Researcher: A phenylalanine marks one end of the long, mostly helical site on UbiK, a ubiquinone biosynthesis accessory factor from Gammaproteobacteria.

The target is MALKPPPFSEVMQQVNELVRPAGLVDEVDKNARQLLQSALKKLDFVSREEFDTQTAMLERTRNKVAALESELAAMNDLVDKLEKQAAP

The starting minibinder is SAARRLIRKAKRILREIVRILERIEDNLDSSKVREDLEEVDELIDELEDVLDELKGLIKKVIKSQKKKKDDDDDDD

Folding the sequences together gives this model.
Amino acid sequence: MALKPPPFSEVMQQVNELVRPAGLVDEVDKNARQLLQSALKKLDFVSREEFDTQTAMLERTRNKVAALESELAAMNDLVDKLEKQAAP
Amino acid sequence: SAARRLIRKAKRILREIVRILERIEDNLDSSKVREDLEEVDELIDELEDVLDELKGLIKKVIKSQKKKKDDDDDDD
Repeated sequence: MALKPPPFSEVMQQVNELVRPAGLVDEVDKNARQLLQSALKKLDFVSREEFDTQTAMLERTRNKVAALESELAAMNDLVDKLEKQAAP
Repeated sequence: SAARRLIRKAKRILREIVRILERIEDNLDSSKVREDLEEVDELIDELEDVLDELKGLIKKVIKSQKKKKDDDDDDD
């Protein structure tokens, strides 16, 4: 059973069609959210784990970069203070 | 000065890292994300090396300034 996954734009069109006919605002909001989640699962059967892994790596990397940025700022401030100590 | 030069180099590396991270955030579904993250890891290693050099310079300057303040005594 080797079905190709549909392209993202086709999935979004199907989600739009399922959501469109509702006259019930509150129930549409919940159902639209569930339909969107379902569509996203169909788009990425294997890549959900890859997406979560890459998102976690990106977040870890952003945190590491922020720490290095903070360290650089502290060193820059320290260099400024040392230059003031050298001045008359 | 050498410290200012290292600071400028570190800032340049950091800007490149940020640029690549912004590209990754725009294209999370791309096969290039893994390669871009590997490039960022290499740039982080370079940045850490530059910061280590900077720390070394700052420690030497602090040591030199402490020696000037502490070591002189009154001879008669």

How do they fit together?

Modeller: Two binder helices lie along the target's helix, with their connecting loop near target Phe51. Every structure and outcome here is computed, and none is measured. Each variant is compared with the parent sequence, the best binder so far.

Researcher: If Leu14Tyr, Ile44Ser and Gln65Tyr were the only differences from the parent sequence, would predicted binding remain the same?

Modeller: No, it would decrease. Binder Tyr14 adds contact with target Val65, but the small, polar Ser44 loses it, and Tyr65 finds no stable partner. The binder also lets go of target Phe51.

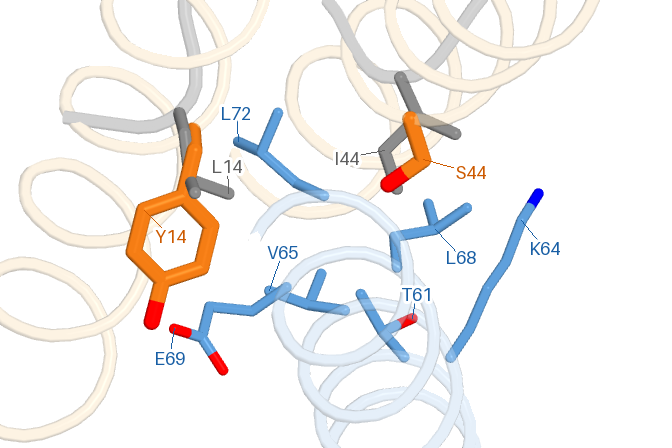
Ile44Ser and Leu14Tyr near target Lys64, Val65 and Glu69, with old side chains gray, new ones orange and target residues blue. These views use one predicted model apiece and draw its polar contacts as dashes; the discussion ignores those that don't recur across predictions.

Researcher: Assuming the Ile44Leu and Glu48Met variant were built, would it outperform the parent sequence?

Modeller: Probably not; it is predicted to fall short. Binder Ile44 rests against target Lys64 and Val65, which leucine only grazes. The uncharged Met48 gives up the salt bridge to target Lys64.

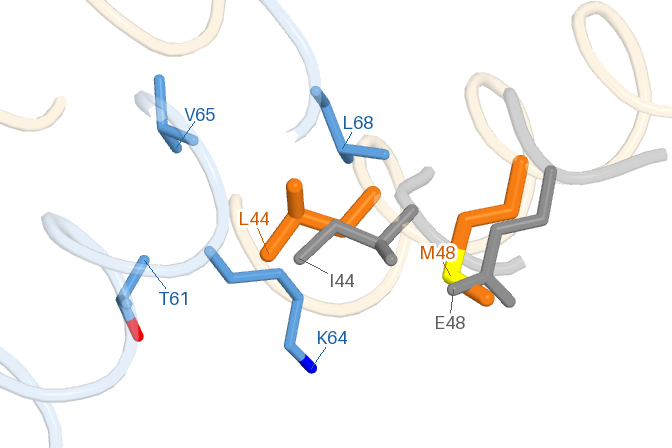
Ile44Leu and Glu48Met beside target Lys64, Val65 and Leu68.

Researcher: Is binding diminished with Leu28Val and Leu47Phe?

Modeller: Yes, in the prediction. Binder Phe47 keeps target Leu68 and adds Leu72, but Val28 loses target Phe51, perhaps because valine is too short.

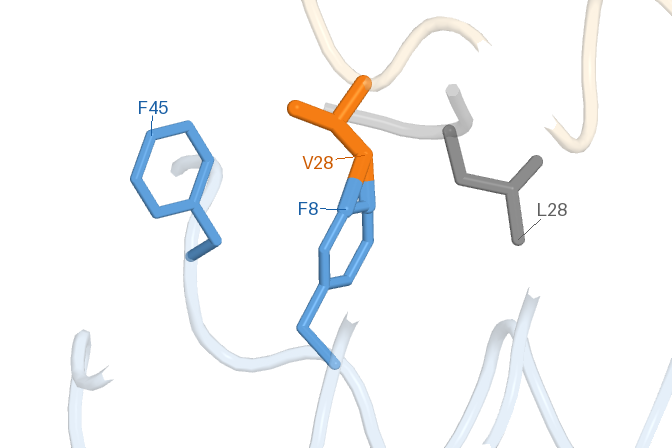
Leu28Val with target Phe8 and Phe45, the old binder laid onto the new pose.

Researcher: Would Lys11Glu with Ile44Phe leave binding unchanged?

Modeller: No, predicted binding drops sharply, and the binder cannot be placed reliably. A ring may be too bulky for its position 44, though the charge reversal at 11, near target Leu72, could also matter.

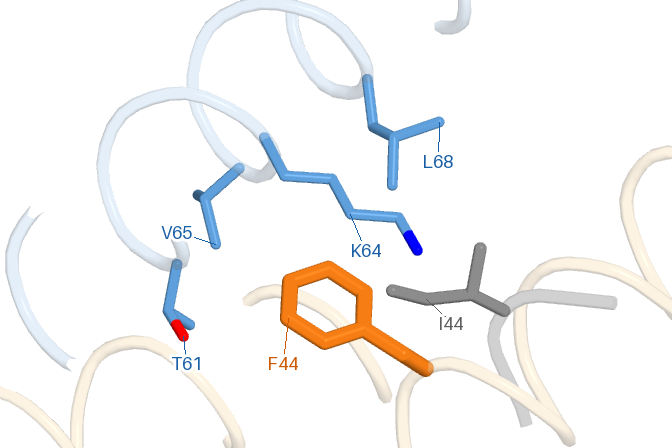
Ile44Phe among target Thr61, Lys64, Val65 and Leu68.

Researcher: Would a variant with Glu25Asp, Val61Met and Gln65Asn beat the parent sequence?

Modeller: Probably not; they come out about even. The shorter binder Asp25 loses the salt bridge to target Arg62. Met61 keeps contact with target Leu82, while Asn65 hydrogen-bonds to that residue's backbone and to target Gln85, which may compensate.

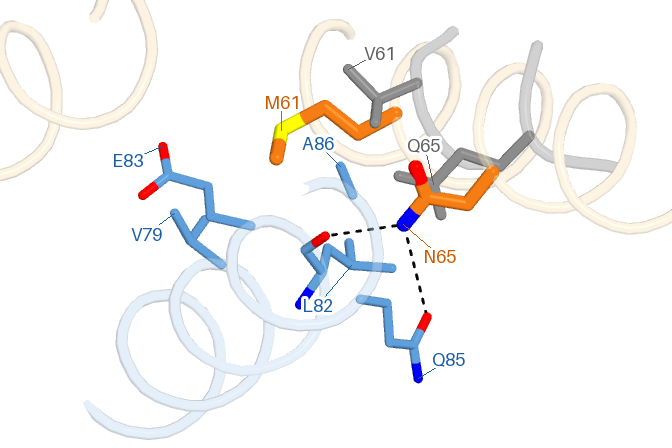
Gln65Asn and Val61Met near target Leu82 and Gln85.

Researcher: Do Leu14Phe, Glu25Arg and Gln65Glu diminish binding?

Modeller: Yes, greatly, by prediction, leaving no trustworthy arrangement to inspect. Binder Arg25 replaces the acidic partner of target Arg62 with a like charge, so repulsion is one possible cause.

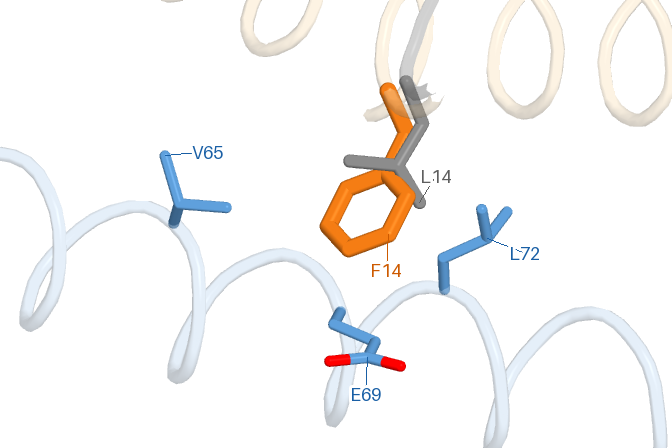
Leu14Phe beside target Val65, Glu69 and Leu72.

Researcher: With Glu25Leu, Glu48Asp and Leu51Phe, would binding stay the same?

Modeller: No, it is expected to fall steeply, and the binder's position becomes uncertain. These changes remove the partner of target Arg62, shorten that of Lys64, and enlarge a side chain nestled among target Leu68, Leu72 and Met75. Any could contribute.

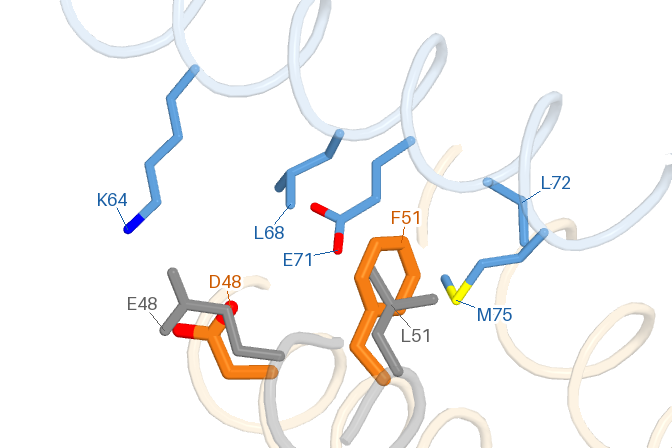
Leu51Phe and Glu48Asp near target Lys64, Leu68, Leu72 and Met75.

Researcher: Would Ile44Ala with Ile58Leu outdo the parent sequence?

Modeller: Probably not; modelled binding is weaker. Binder Ala44, like serine, misses target Val65. Binder Leu58 retains target Leu78 and Val79 but loses Met75. Both sites may prefer isoleucine's branched shape.

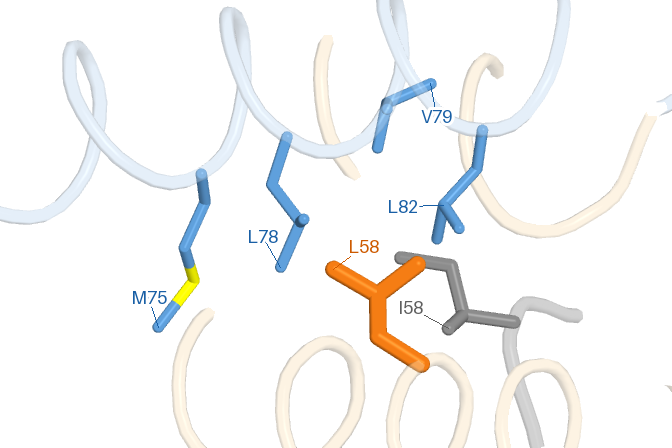
Ile58Leu among target Met75, Leu78, Val79 and Leu82.

Researcher: Is binding reduced by Leu28Gln and Ile58Met?

Modeller: Yes, it is predicted to be reduced. The binder's polar Gln28 loses the hydrophobic contact with target Phe51, and Met58 trades target Met75 for Leu82.

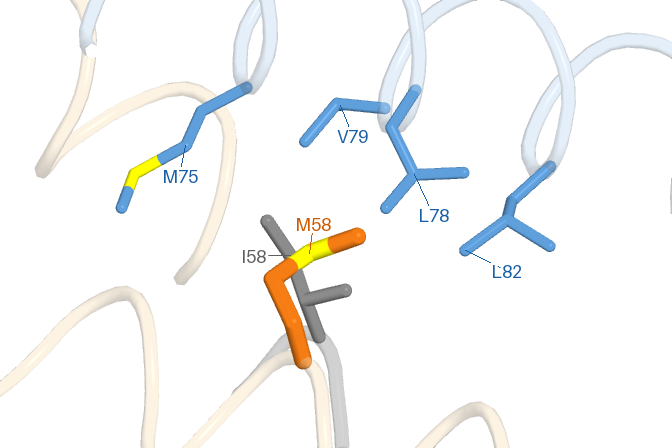
Ile58Met beside target Met75, Leu78, Val79 and Leu82.

Researcher: If Ile24Phe, Leu28Ile and Val40Thr were the only changes, would binding hold steady?

Modeller: No, computed binding is far weaker, with no dependable placement. In the parent sequence, Ile24 and Leu28 meet target Leu58 and Phe51, while Val40 brushes target Thr61. Reshaping them together may spoil the fit.

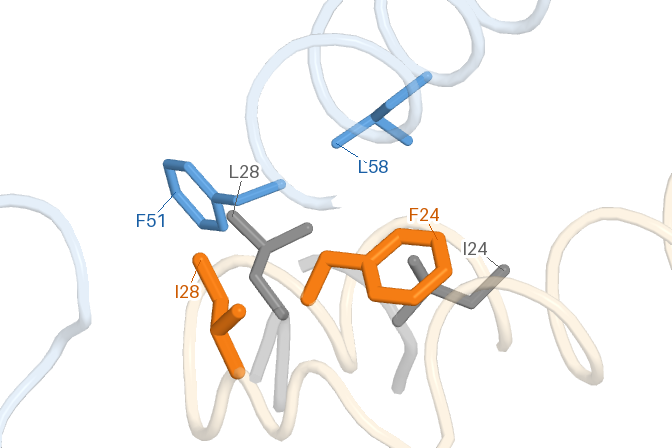
Leu28Ile and Ile24Phe near target Phe51 and Leu58.

Researcher: Would the Ile7Leu, Ile17Ala and Gln65Val variant beat the parent sequence?

Modeller: It is predicted to fall far short, and where it sits is unclear. Binder Ile7 normally lies against target Asn76 and Val79, and Ile17 against target Val65. Alanine might leave a gap there, but that change is not isolated.

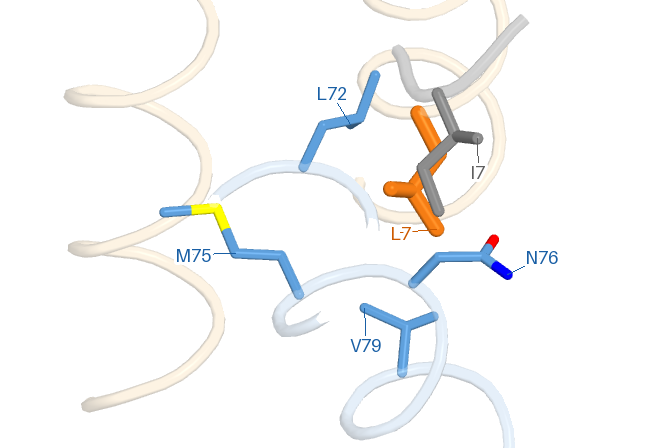
Ile7Leu near target Asn76 and Val79.

Researcher: Is binding diminished with Arg4Lys, Leu51Glu and Ile58Met?

Modeller: Yes, heavily, in a prediction that yields no reliable complex. Binder Glu51 puts a charge where leucine meets target Leu68, Leu72 and Met75, which is plausibly costly. Lys4 keeps the positive charge that pairs with target Asp80 and Glu83.

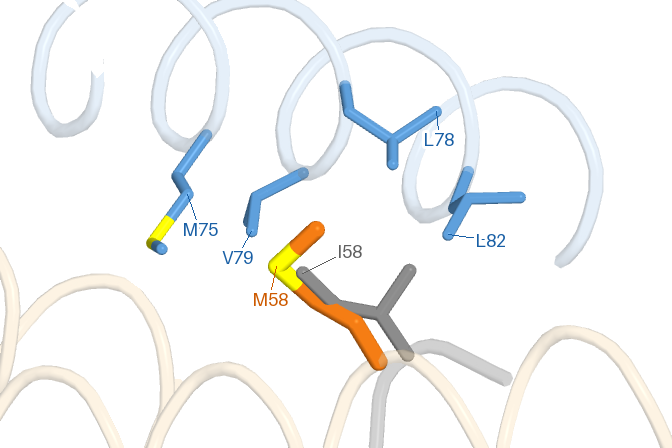
Ile58Met with target Met75, Leu78, Val79 and Leu82.

Researcher: Would Asp29Gly with Lys69Asn leave binding the same?

Modeller: No, predicted binding increases, and this becomes the parent sequence. Binder Asp29 has no lasting target contact, whereas the Gly29 backbone hydrogen-bonds to target Gln54 and to the backbone of Val46. Binder Leu28 also gains target Gln54 and Leu58. Glycine's flexibility may let the loop settle closer. Binder position 69 stays clear of the target, though its contribution cannot be excluded.

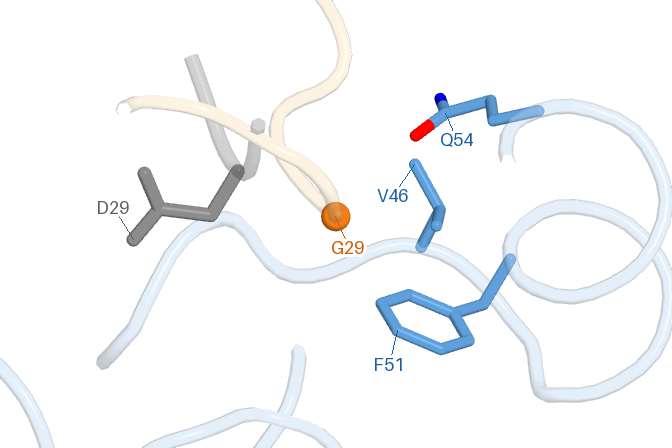
Asp29Gly near target Val46, Phe51 and Gln54.

Researcher: Would adding Val18Tyr, Arg34Trp and Leu57Ala beat this parent sequence?

Modeller: Most likely, yes, so all three carry forward. Unlike the binder's valine, Tyr18 reaches target Val65 and Glu69, hydrogen-bonding to the latter. Trp34 gives up arginine's salt bridge to target Glu50 and its contact with Met57, but lies against Glu50, Thr53 and Gln54. Binder position 57 remains off the interface. The broad rings may explain the predicted gain, although neither is tried alone.

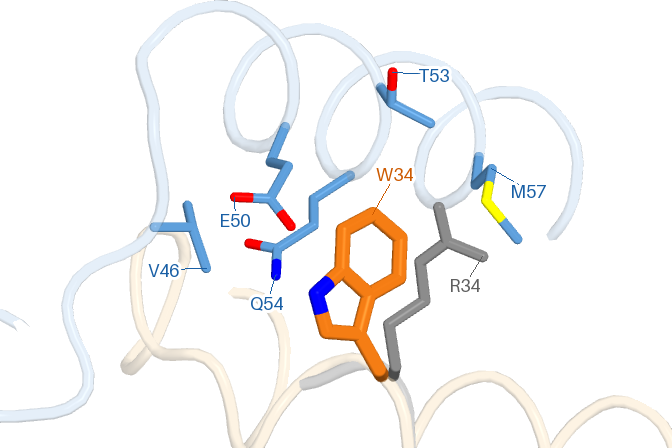
Arg34Trp beside target Glu50, Thr53, Gln54 and Met57.

Researcher: Do Ala10Gly, Leu37Phe and Gln65Met diminish binding?

Modeller: No, predicted binding is essentially undiminished, and the parent sequence stays. Binder Gly10 loosens contact with target Leu72, while Phe37 adds target Leu58 to Gln54 and Met57. Met65 swaps a hydrogen bond to the backbone of target Leu82 for nonpolar contact. These may cancel out.

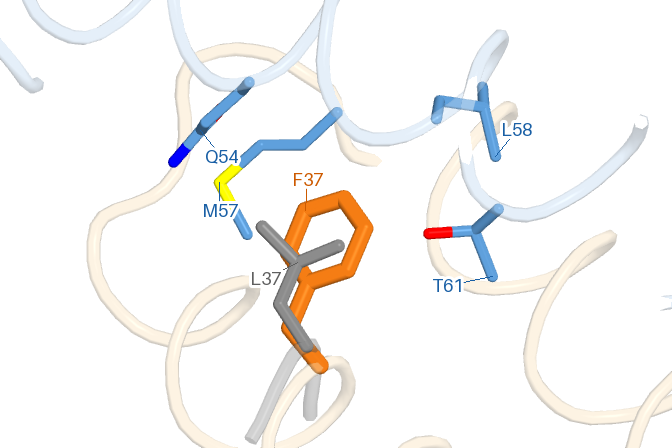
Leu37Phe near target Gln54, Met57 and Leu58.

Researcher: With Arg4Tyr, Leu47Phe and Lys68Ile, would binding remain the same?

Modeller: Yes, about the same in the prediction, so these are not kept. Binder Tyr4 loses the salt bridges to target Asp80 and Glu83, but hydrogen-bonds to Asp80 and still touches Val79 and Glu83. Phe47 again adds target Leu72, and binder position 68 makes no persistent contact either way.

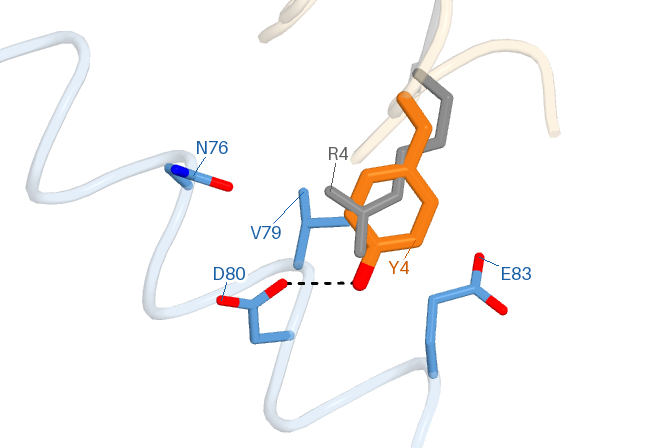
Arg4Tyr beside target Asn76, Val79, Asp80 and Glu83.

Researcher: Which design is best overall?

Modeller: The one carrying Val18Tyr, Asp29Gly, Arg34Trp, Leu57Ala and Lys69Asn. It is predicted to bind far better than the start, with a confidently modelled interface.

Its sequence is SAARRLIRKAKRILREIYRILERIEDNLGSSKVWEDLEEVDELIDELEDVLDELKGAIKKVIKSQKKKNDDDDDDD

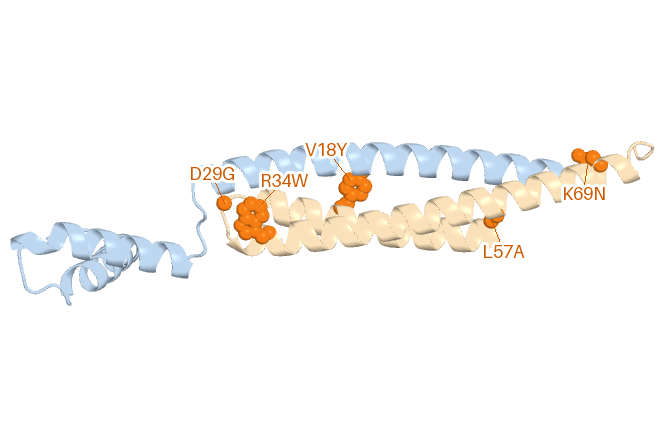
The final complex, with the target pale blue, the binder pale orange and changed side chains as orange spheres.

Researcher: What does this target want from a binder?

Modeller: The predictions favor aliphatic side chains along its hydrophobic stripe: binder Leu28 and Ile24 at target Phe51 and Leu58, Ile17 and Ile44 at Val65, Leu51 at Leu68, Leu72 and Met75, and Ile7 and Ile58 around Val79. Alongside, the best design pairs binder Glu25 and Glu48 with target Arg62 and Lys64, and binder Arg4 with target Asp80 and Glu83.

They also favor glycine at binder position 29, with backbone hydrogen bonds near target Val46 and Gln54, and aromatic rings at binder 18 and 34. Binder positions 4, 37, 47, 61 and 65 appear more tolerant.

Since changes always come in groups, the cautions are inferences. The predictions disfavor replacing binder Leu28, Ile44 or Ile58, even with similar residues, putting charge or bulk at binder 51, and facing target Arg62 with a positive charge.